Mutating a nanobody against a bacterial fasciclin

The target, a bacterial fasciclin: MGDSIVDIAVADGRFTTLVAAVQAAGLAETLAGEGSFTVFAPTDDAFAALPEGTVEGLLNDIPALTDILLYHVVDGAVPAETVVTLDSATTLQGSDVTIEVRDGNVFLNGDVQVIITDIQASNGIIHVIDGVLLPQ

The starting nanobody, numbered sequentially rather than by an antibody scheme: QVQLVESGGGLVQAGGSLRLSCAASGSIDRVIFMGWYRQAPGKQRELVAAILSNGRPVYADSVKGRFTISRDNAKNTVYLQMNSLKPGDTAVYYCNLRALLRGRLYDYWGQGTQVTVSS

Predicted structure:
Amino acid sequence: MGDSIVDIAVADGRFTTLVAAVQAAGLAETLAGEGSFTVFAPTDDAFAALPEGTVEGLLNDIPALTDILLYHVVDGAVPAETVVTLDSATTLQGSDVTIEVRDGNVFLNGDVQVIITDIQASNGIIHVIDGVLLPQ
Amino acid sequence: QVQLVESGGGLVQAGGSLRLSCAASGSIDRVIFMGWYRQAPGKQRELVAAILSNGRPVYADSVKGRFTISRDNAKNTVYLQMNSLKPGDTAVYYCNLRALLRGRLYDYWGQGTQVTVSS
Repeated sequence: MGDSIVDIAVADGRFTTLVAAVQAAGLAETLAGEGSFTVFAPTDDAFAALPEGTVEGLLNDIPALTDILLYHVVDGAVPAETVVTLDSATTLQGSDVTIEVRDGNVFLNGDVQVIITDIQASNGIIHVIDGVLLPQ
Repeated sequence: QVQLVESGGGLVQAGGSLRLSCAASGSIDRVIFMGWYRQAPGKQRELVAAILSNGRPVYADSVKGRFTISRDNAKNTVYLQMNSLKPGDTAVYYCNLRALLRGRLYDYWGQGTQVTVSS
């Protein structure tokens, strides 16, 4: 069929840290499989903005890594035109991400901006974000 | 509903071995990982070992080389082989299953089994 969310993230080249994290947590098959997902995908620059050692620490704490990765995933395909109507979205992790529109731009949890929307995948949608979402 | 049935705990001398087992039953959309946590008195529950959905095991540093986790997919059962046990391994051991069910992440826990390692 077409490319899955994971296939697109691998091929893009901007998501190498995200892909490594997904593989380390054993989630690649989960996110490549059946169903429909919306992924808020941080770029490599977004990961680089985290305090030094944060990514390394998460790679050594698989339960915490799993929580954070699944906090970037919403069940179902949610296009940007729907996202902008919401005050929040509940993630697969179970906690909400808050959603706010300012000057035509979408911000998550107050300060993480959606910078590219509606990348279509065979099993859902990718929205590219400029920061890493952390469960509140 | 998901149910976890665990067994294999007990009292053992330092240097000895125990094998824990945990059988999972019920409806699960997708297993994220399955494994073992432990909690000693006055301490926080900590991950001991788990098998990820792709079959890869992960271990706490304190048990690497001494504990081996394995999975029997046909029986939905995980095993924790605990060798070279130390008094510091004394804890209640809890089976844990993390799974997606109806688009949400859930943690399921066994009742716990006591492991006591005497010096």

All structures and binding outcomes here are computed, not measured.

1. What's the verdict on Ile32Leu? Unfavourable, with far weaker predicted binding. In the parent sequence, our best design so far, Ile32 of the binder's CDR1 loop rests against target Leu27, whereas the mutant cannot be placed reliably on the target. Leucine only moves a branch along the side chain, so shape may matter in this setting, though the contacts don't show how.

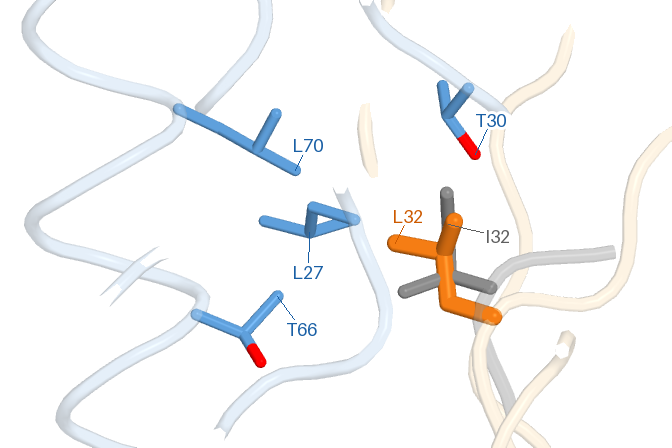
Ile32Leu, with the old side chain gray, the new one orange, and target Leu27, Thr30, Thr66 and Leu70 blue. Only one of the repeated predictions is pictured each time, with dashes for its possible hydrogen bonds; the description keeps to bonds found in a majority of the models.

2. A quick check on Leu52Phe+Gly103Tyr: gain, loss, or wash? A large predicted loss. Leu52 in CDR2 lies against target Ala25 and Gly26, while Gly103 in CDR3 grazes target Asp75 and Leu92. With aromatic rings at both positions, no convincing complex emerges. Crowding is plausible, but we can't assign it to either ring.

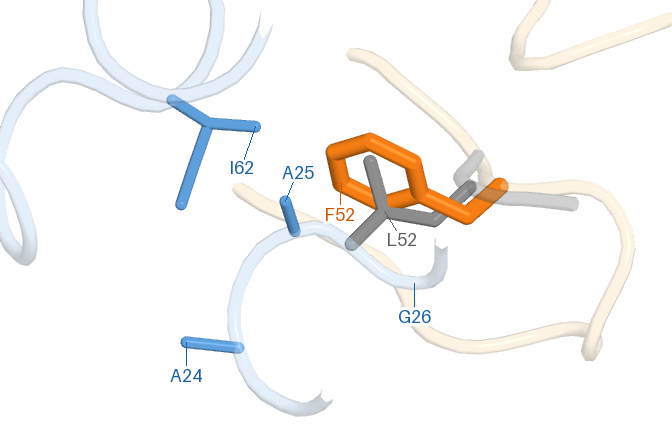
Leu52Phe overlaid on the parent's pose, near target Ala24, Ala25, Gly26 and Ile62.

3. Does binding rise after Asn54Phe+Gly103Ser? No, it is predicted to fall sharply. In CDR2, Asn54 only brushes target Gln23 and Gly26, while Phe54 leans on target Glu29. In CDR3, Ser103 adds a hydrogen bond to target Asp75. Yet binder Leu52 loses its packing against target Ala25 and Gly26, so the new contacts may cost more than they bring.

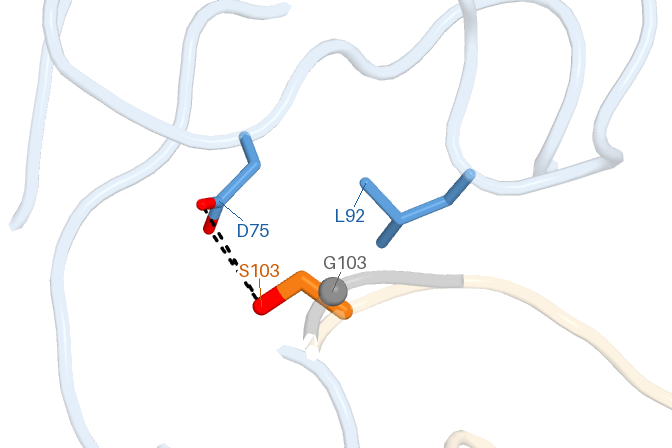
Gly103Ser beside target Asp75 and Leu92.

4. If Ser53Arg+Arg56Leu+Leu100Tyr were built, would it beat the parent sequence? Probably not; it is expected to fall short. Originally, CDR2's Ser53 and Arg56 hydrogen-bond to the backbone of target Gly26 and Ala24, respectively, and CDR3's Leu100 meets target Leu92. The mutant sits differently: Arg53 forms a salt bridge with target Asp111, Tyr100 bonds to the backbone of target Asp130, and Leu56 has no lasting partner. The new arrangement apparently fails to repay what is lost.

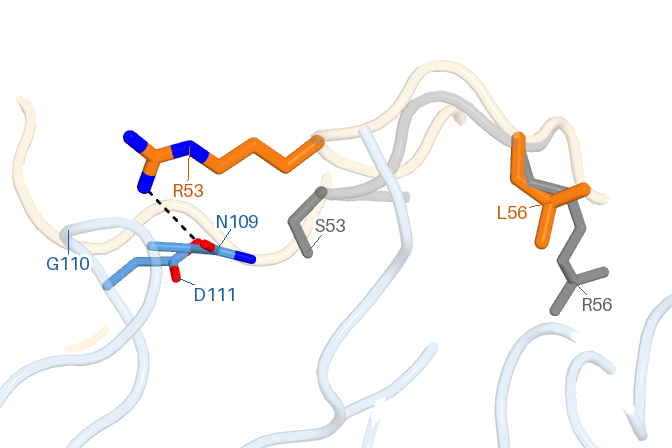
Ser53Arg+Arg56Leu, with the parent overlaid on the mutant's pose, near target Asn109, Gly110 and Asp111.

5. What's the verdict on Leu100Tyr alone? Unfavourable: modelled binding is much weaker. The parent's Leu100 makes a hydrophobic contact with target Leu92, and with tyrosine there the nanobody finds no dependable placement. A rigid ring with a polar tip may fit this patch poorly.

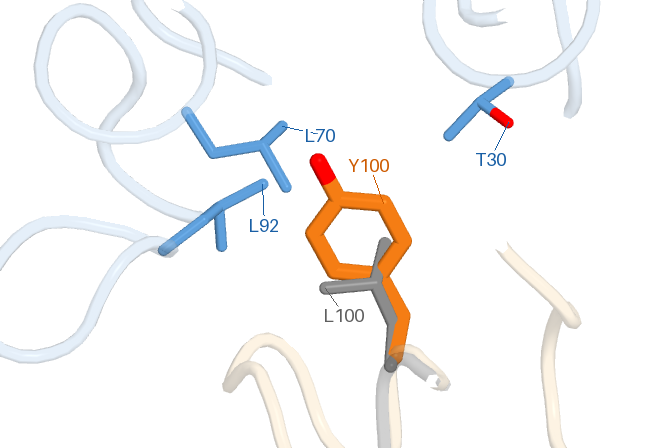
Leu100Tyr overlaid on the parent's pose, with target Thr30, Leu70 and Leu92.

6. Is Arg98Gln a gain, a loss, or a wash? A heavy loss in computed binding. Arg98 in CDR3 forms a salt bridge with target Asp67 and a hydrogen bond to the backbone of target Pro63. Glutamine is shorter and uncharged, and the mutant's position becomes uncertain, suggesting that the charge pair anchors the interface.

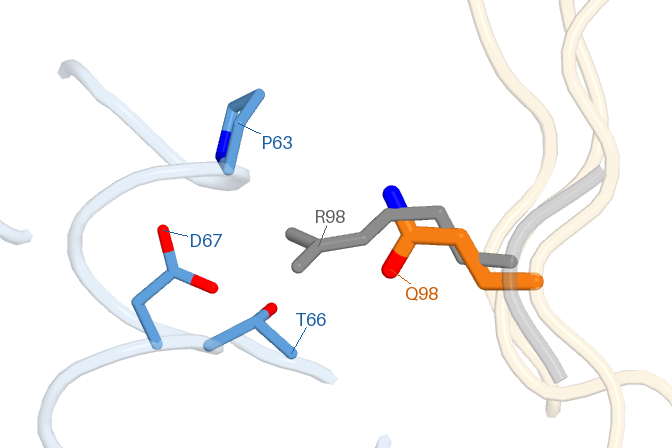
Arg98Gln overlaid on the parent's pose, with target Pro63, Thr66 and Asp67.

7. Does Arg30Leu+Ser53Ala raise binding? No, predicted binding falls. Arg30 in CDR1 rests on target Thr30 and hydrogen-bonds to the target backbone at Thr30 and Glu34; leucine keeps only the packing. Binder Ala53 lacks the hydroxyl that bonds to target Gly26. Both mutations remove polar contacts, and either could be responsible.

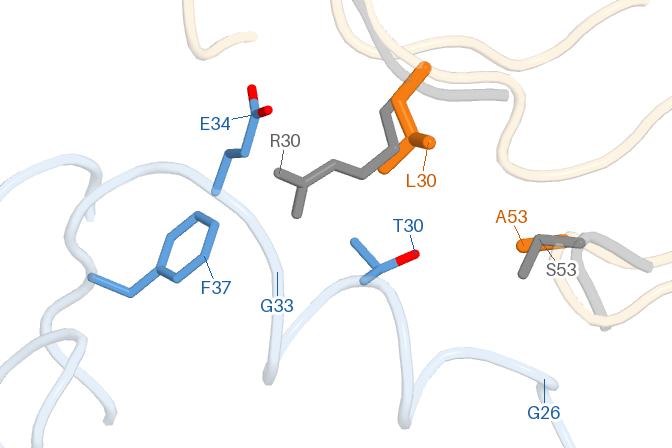
Arg30Leu+Ser53Ala among target Gly26, Thr30, Gly33, Glu34 and Phe37.

8. Suppose we built Ser53Met: would it outdo the parent sequence? Probably not; its modelled binding is weaker. Binder Ser53 hydrogen-bonds to the backbone of target Gly26, which methionine merely skims. A small hydrogen-bond donor seems to suit this exposed backbone better than a long, greasy chain.

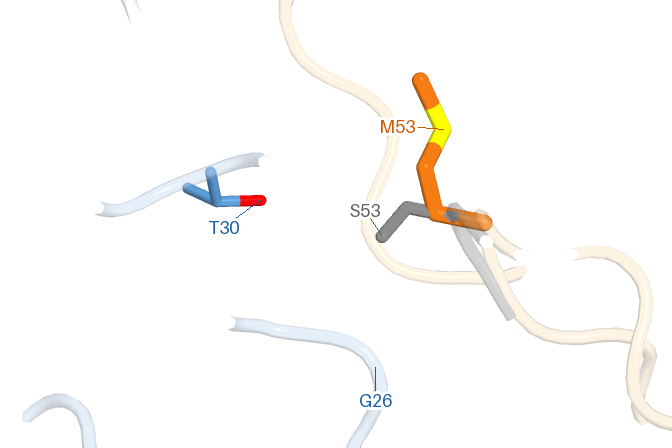
Ser53Met next to target Gly26 and Thr30.

9. How should we judge Leu105Trp? Unfavourably, with a steep drop in predicted binding. Leu105 in CDR3 nestles against target Leu70, while its backbone hydrogen-bonds to that of target Leu92. The mutant has no trustworthy bound structure, perhaps because the bulky indole cannot fit while the backbones stay paired.

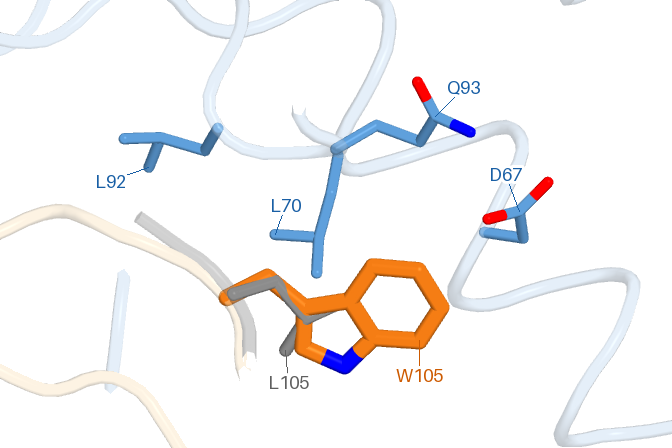
Leu105Trp with target Asp67, Leu70, Leu92 and Gln93.

10. A quick check on Asn54Gly: gain, loss, or wash? A predicted loss. Binder Asn54 lightly touches target Gln23 and Gly26, and glycine is just as loosely engaged, with target Gly26 and Glu29. These contacts don't explain the result, although glycine may make CDR2 floppier.

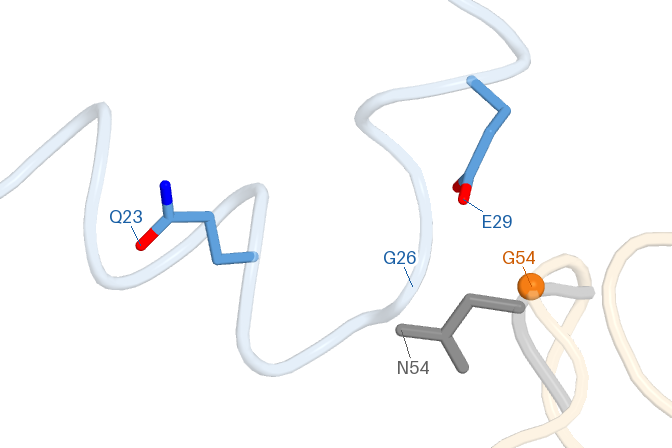
Asn54Gly near target Gln23, Gly26 and Glu29.

11. Does binding go up with Leu100Met? No, computed binding falls a long way. Methionine lies against target Leu92 just as leucine does, but binder Arg30 loses its hydrogen bond to the backbone of target Thr30. Leucine's branched shape may support its surroundings, though the contacts only partly account for so large a drop.

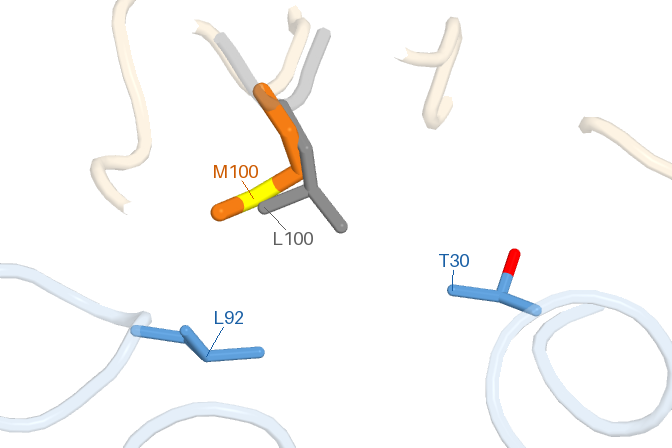
Leu100Met beside target Thr30 and Leu92.

12. Would Phe33Tyr+Val58Asn, if built, beat the parent sequence? Most likely, yes: predicted binding improves. Phe33 in CDR1 sits against target Pro63, and tyrosine extends that packing to target Ile62 and Thr66. In CDR2, position 58 only grazes target Ile62, before and after. The contacts point toward the tyrosine, but neither mutation is tested alone. Both are carried forward in the new parent sequence.

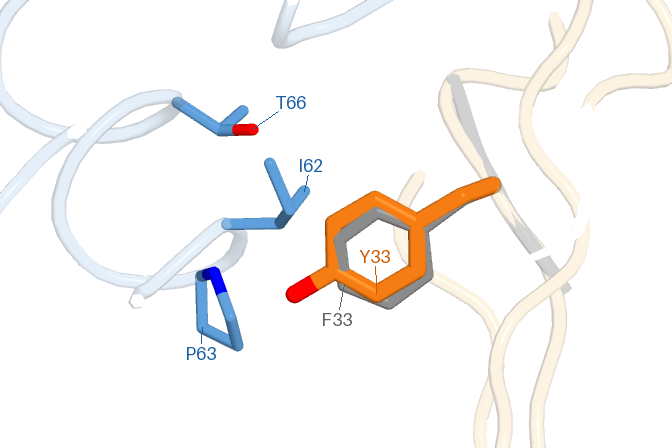
Phe33Tyr with target Ile62, Pro63 and Thr66.

13. What's the verdict on Tyr33Phe+Leu100Phe+Gly103His? Unfavourable, with far weaker binding expected. The binder gives up the hydroxyl of Tyr33, replaces the leucine touching target Leu92, and adds a ring where Gly103 skims target Asp75, Thr91 and Leu92. No reliable complex results. Extra bulk in CDR3 could be the trouble, but the effects can't be separated.

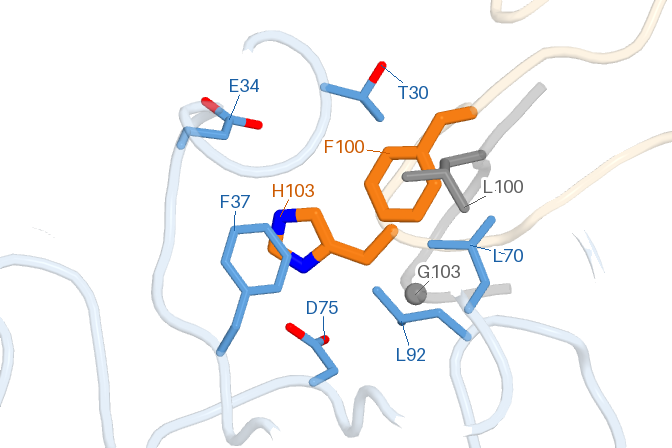
Leu100Phe+Gly103His among target Thr30, Glu34, Phe37, Leu70, Asp75 and Leu92.

14. Gain, loss, or wash for Tyr33Arg+Leu100Trp? A large modelled loss. A flexible, charged chain replaces the ring covering target Ile62, Pro63 and Thr66, and a big indole replaces the leucine against target Leu92. The mutant has no well-defined placement, plausibly because one or both packing sites are disturbed.

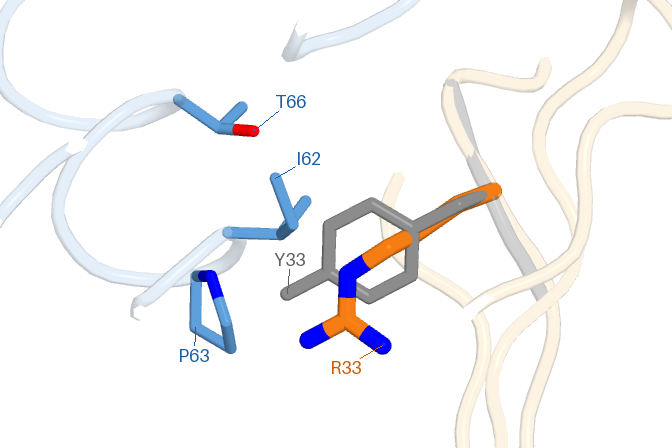
Tyr33Arg overlaid on the parent's pose, with target Ile62, Pro63 and Thr66.

15. Does binding rise after Leu52Ala? Yes, it is predicted to rise. Binder Leu52 rests on target Ala25, whereas alanine meets target Ile62. Its neighbours gain too: binder Ala50 reaches target Pro63, and binder Asn54 settles against target Gly26 and hydrogen-bonds to the backbone of target Gln23. The smaller side chain seems to let CDR2 seat more closely. This mutant becomes the parent sequence.

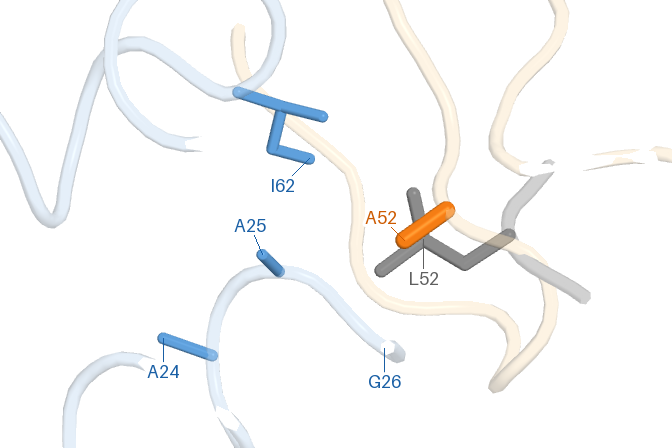
Leu52Ala near target Ala24, Ala25, Gly26 and Ile62.

16. If we made Arg56Phe+Leu105Ala, would it bind better than the parent sequence? Probably not; it is predicted to fall short. Binder Arg56 now hydrogen-bonds to the backbone of target Ala24 and Leu59, while phenylalanine, with no side-chain donor, only brushes target Ala24 and Ile62. Binder Ala105 keeps the backbone bond with target Leu92 but loses the packing against target Leu70. Either loss could matter.

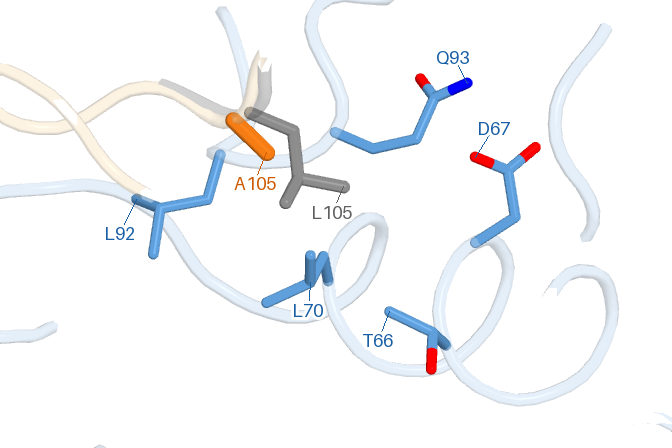
Leu105Ala with target Thr66, Asp67, Leu70, Leu92 and Gln93.

17. What do we make of Pro57Glu+Asn58Ile? It is unfavourable, with weaker computed binding. In the current parent sequence, Asn58 lies along target Asn60, Asp61 and Ile62, hydrogen-bonding to the backbone at Asn60 and Ile62. Isoleucine keeps only the packing, and binder Glu57 loses proline's faint touch on target Ile62. Binder Arg56 gains a bond to target Asn60, but binder Ala50 leaves target Pro63. The lost hydrogen bonds, or the loss of proline's rigidity, may be to blame.

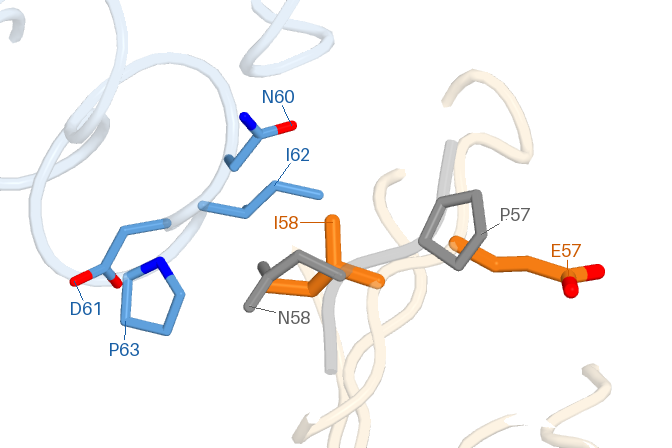
Pro57Glu+Asn58Ile along target Asn60, Asp61, Ile62 and Pro63.

18. A quick check on Ile28Val+Ile32Leu+Leu105Ala: gain, loss, or wash? A predicted gain, and all three mutations are kept. Position 28 in CDR1 has no lasting target contact either way. Binder Leu32 trades isoleucine's packing against target Leu27 for light touches across target Ala25, Leu27, Thr30, Thr66 and Leu70. Binder Ala105 again gives up target Leu70 but keeps its backbone bond with target Leu92. The contacts don't explain the gain. Ile32Leu and Leu105Ala each appear in an earlier losing mutant, and since both positions lie near target Leu70, shrinking one may make room for the other.

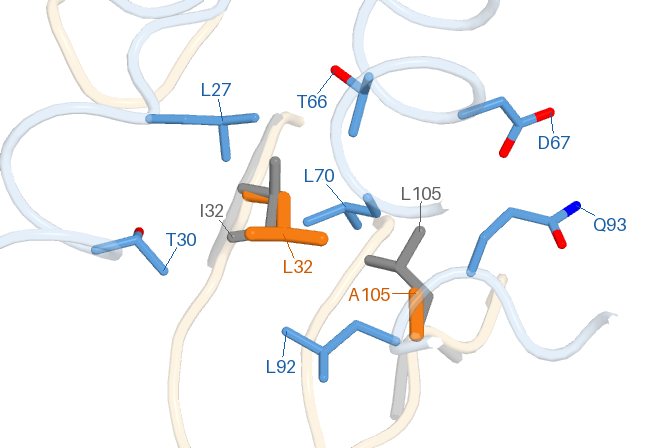
Ile32Leu+Leu105Ala among target Leu27, Thr30, Thr66, Leu70 and Leu92.

The best design overall carries Ile28Val+Ile32Leu+Phe33Tyr+Leu52Ala+Val58Asn+Leu105Ala and is predicted to bind far better than the start, with a confidently modelled interface. Its sequence: QVQLVESGGGLVQAGGSLRLSCAASGSVDRVLYMGWYRQAPGKQRELVAAIASNGRPNYADSVKGRFTISRDNAKNTVYLQMNSLKPGDTAVYYCNLRALLRGRAYDYWGQGTQVTVSS

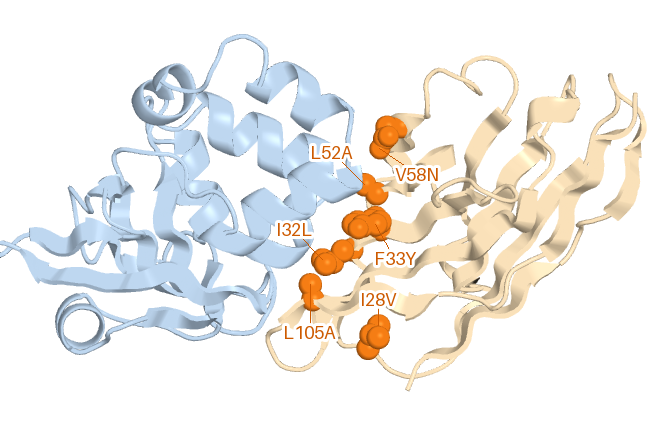
The whole final complex, with the target pale blue, the binder pale orange, and side chains that differ from the start as orange spheres.

So what does this target want from a binder? Around target Ile62, Pro63 and Thr66, the predictions favour an aromatic ring, binder Tyr33, supported by framework Leu47 and the small Ala50 and Ala52. Along the target's exposed backbone they favour hydrogen-bonding side chains in CDR2: Ser53 for target Gly26, Asn54 for target Gln23, Arg56 for target Ala24 and Leu59, and Asn58 for target Asn60 and Ile62. In CDR3 they favour the positive charge of Arg98 opposite target Asp67, leucine at 100 against target Leu92, and a backbone bond from position 105 to that same residue. Binder Arg30 adds packing against target Thr30.

The predictions argue against neutralising binder Arg98, stripping hydrogen-bonding groups from CDR2, replacing Leu100, or placing large rings at binder position 105 and possibly at 52 and 103. They support binder Leu32 and Ala105 only together, alongside Val28 and the earlier gains, so a mutation that fails in one sequence may deserve another try in different company.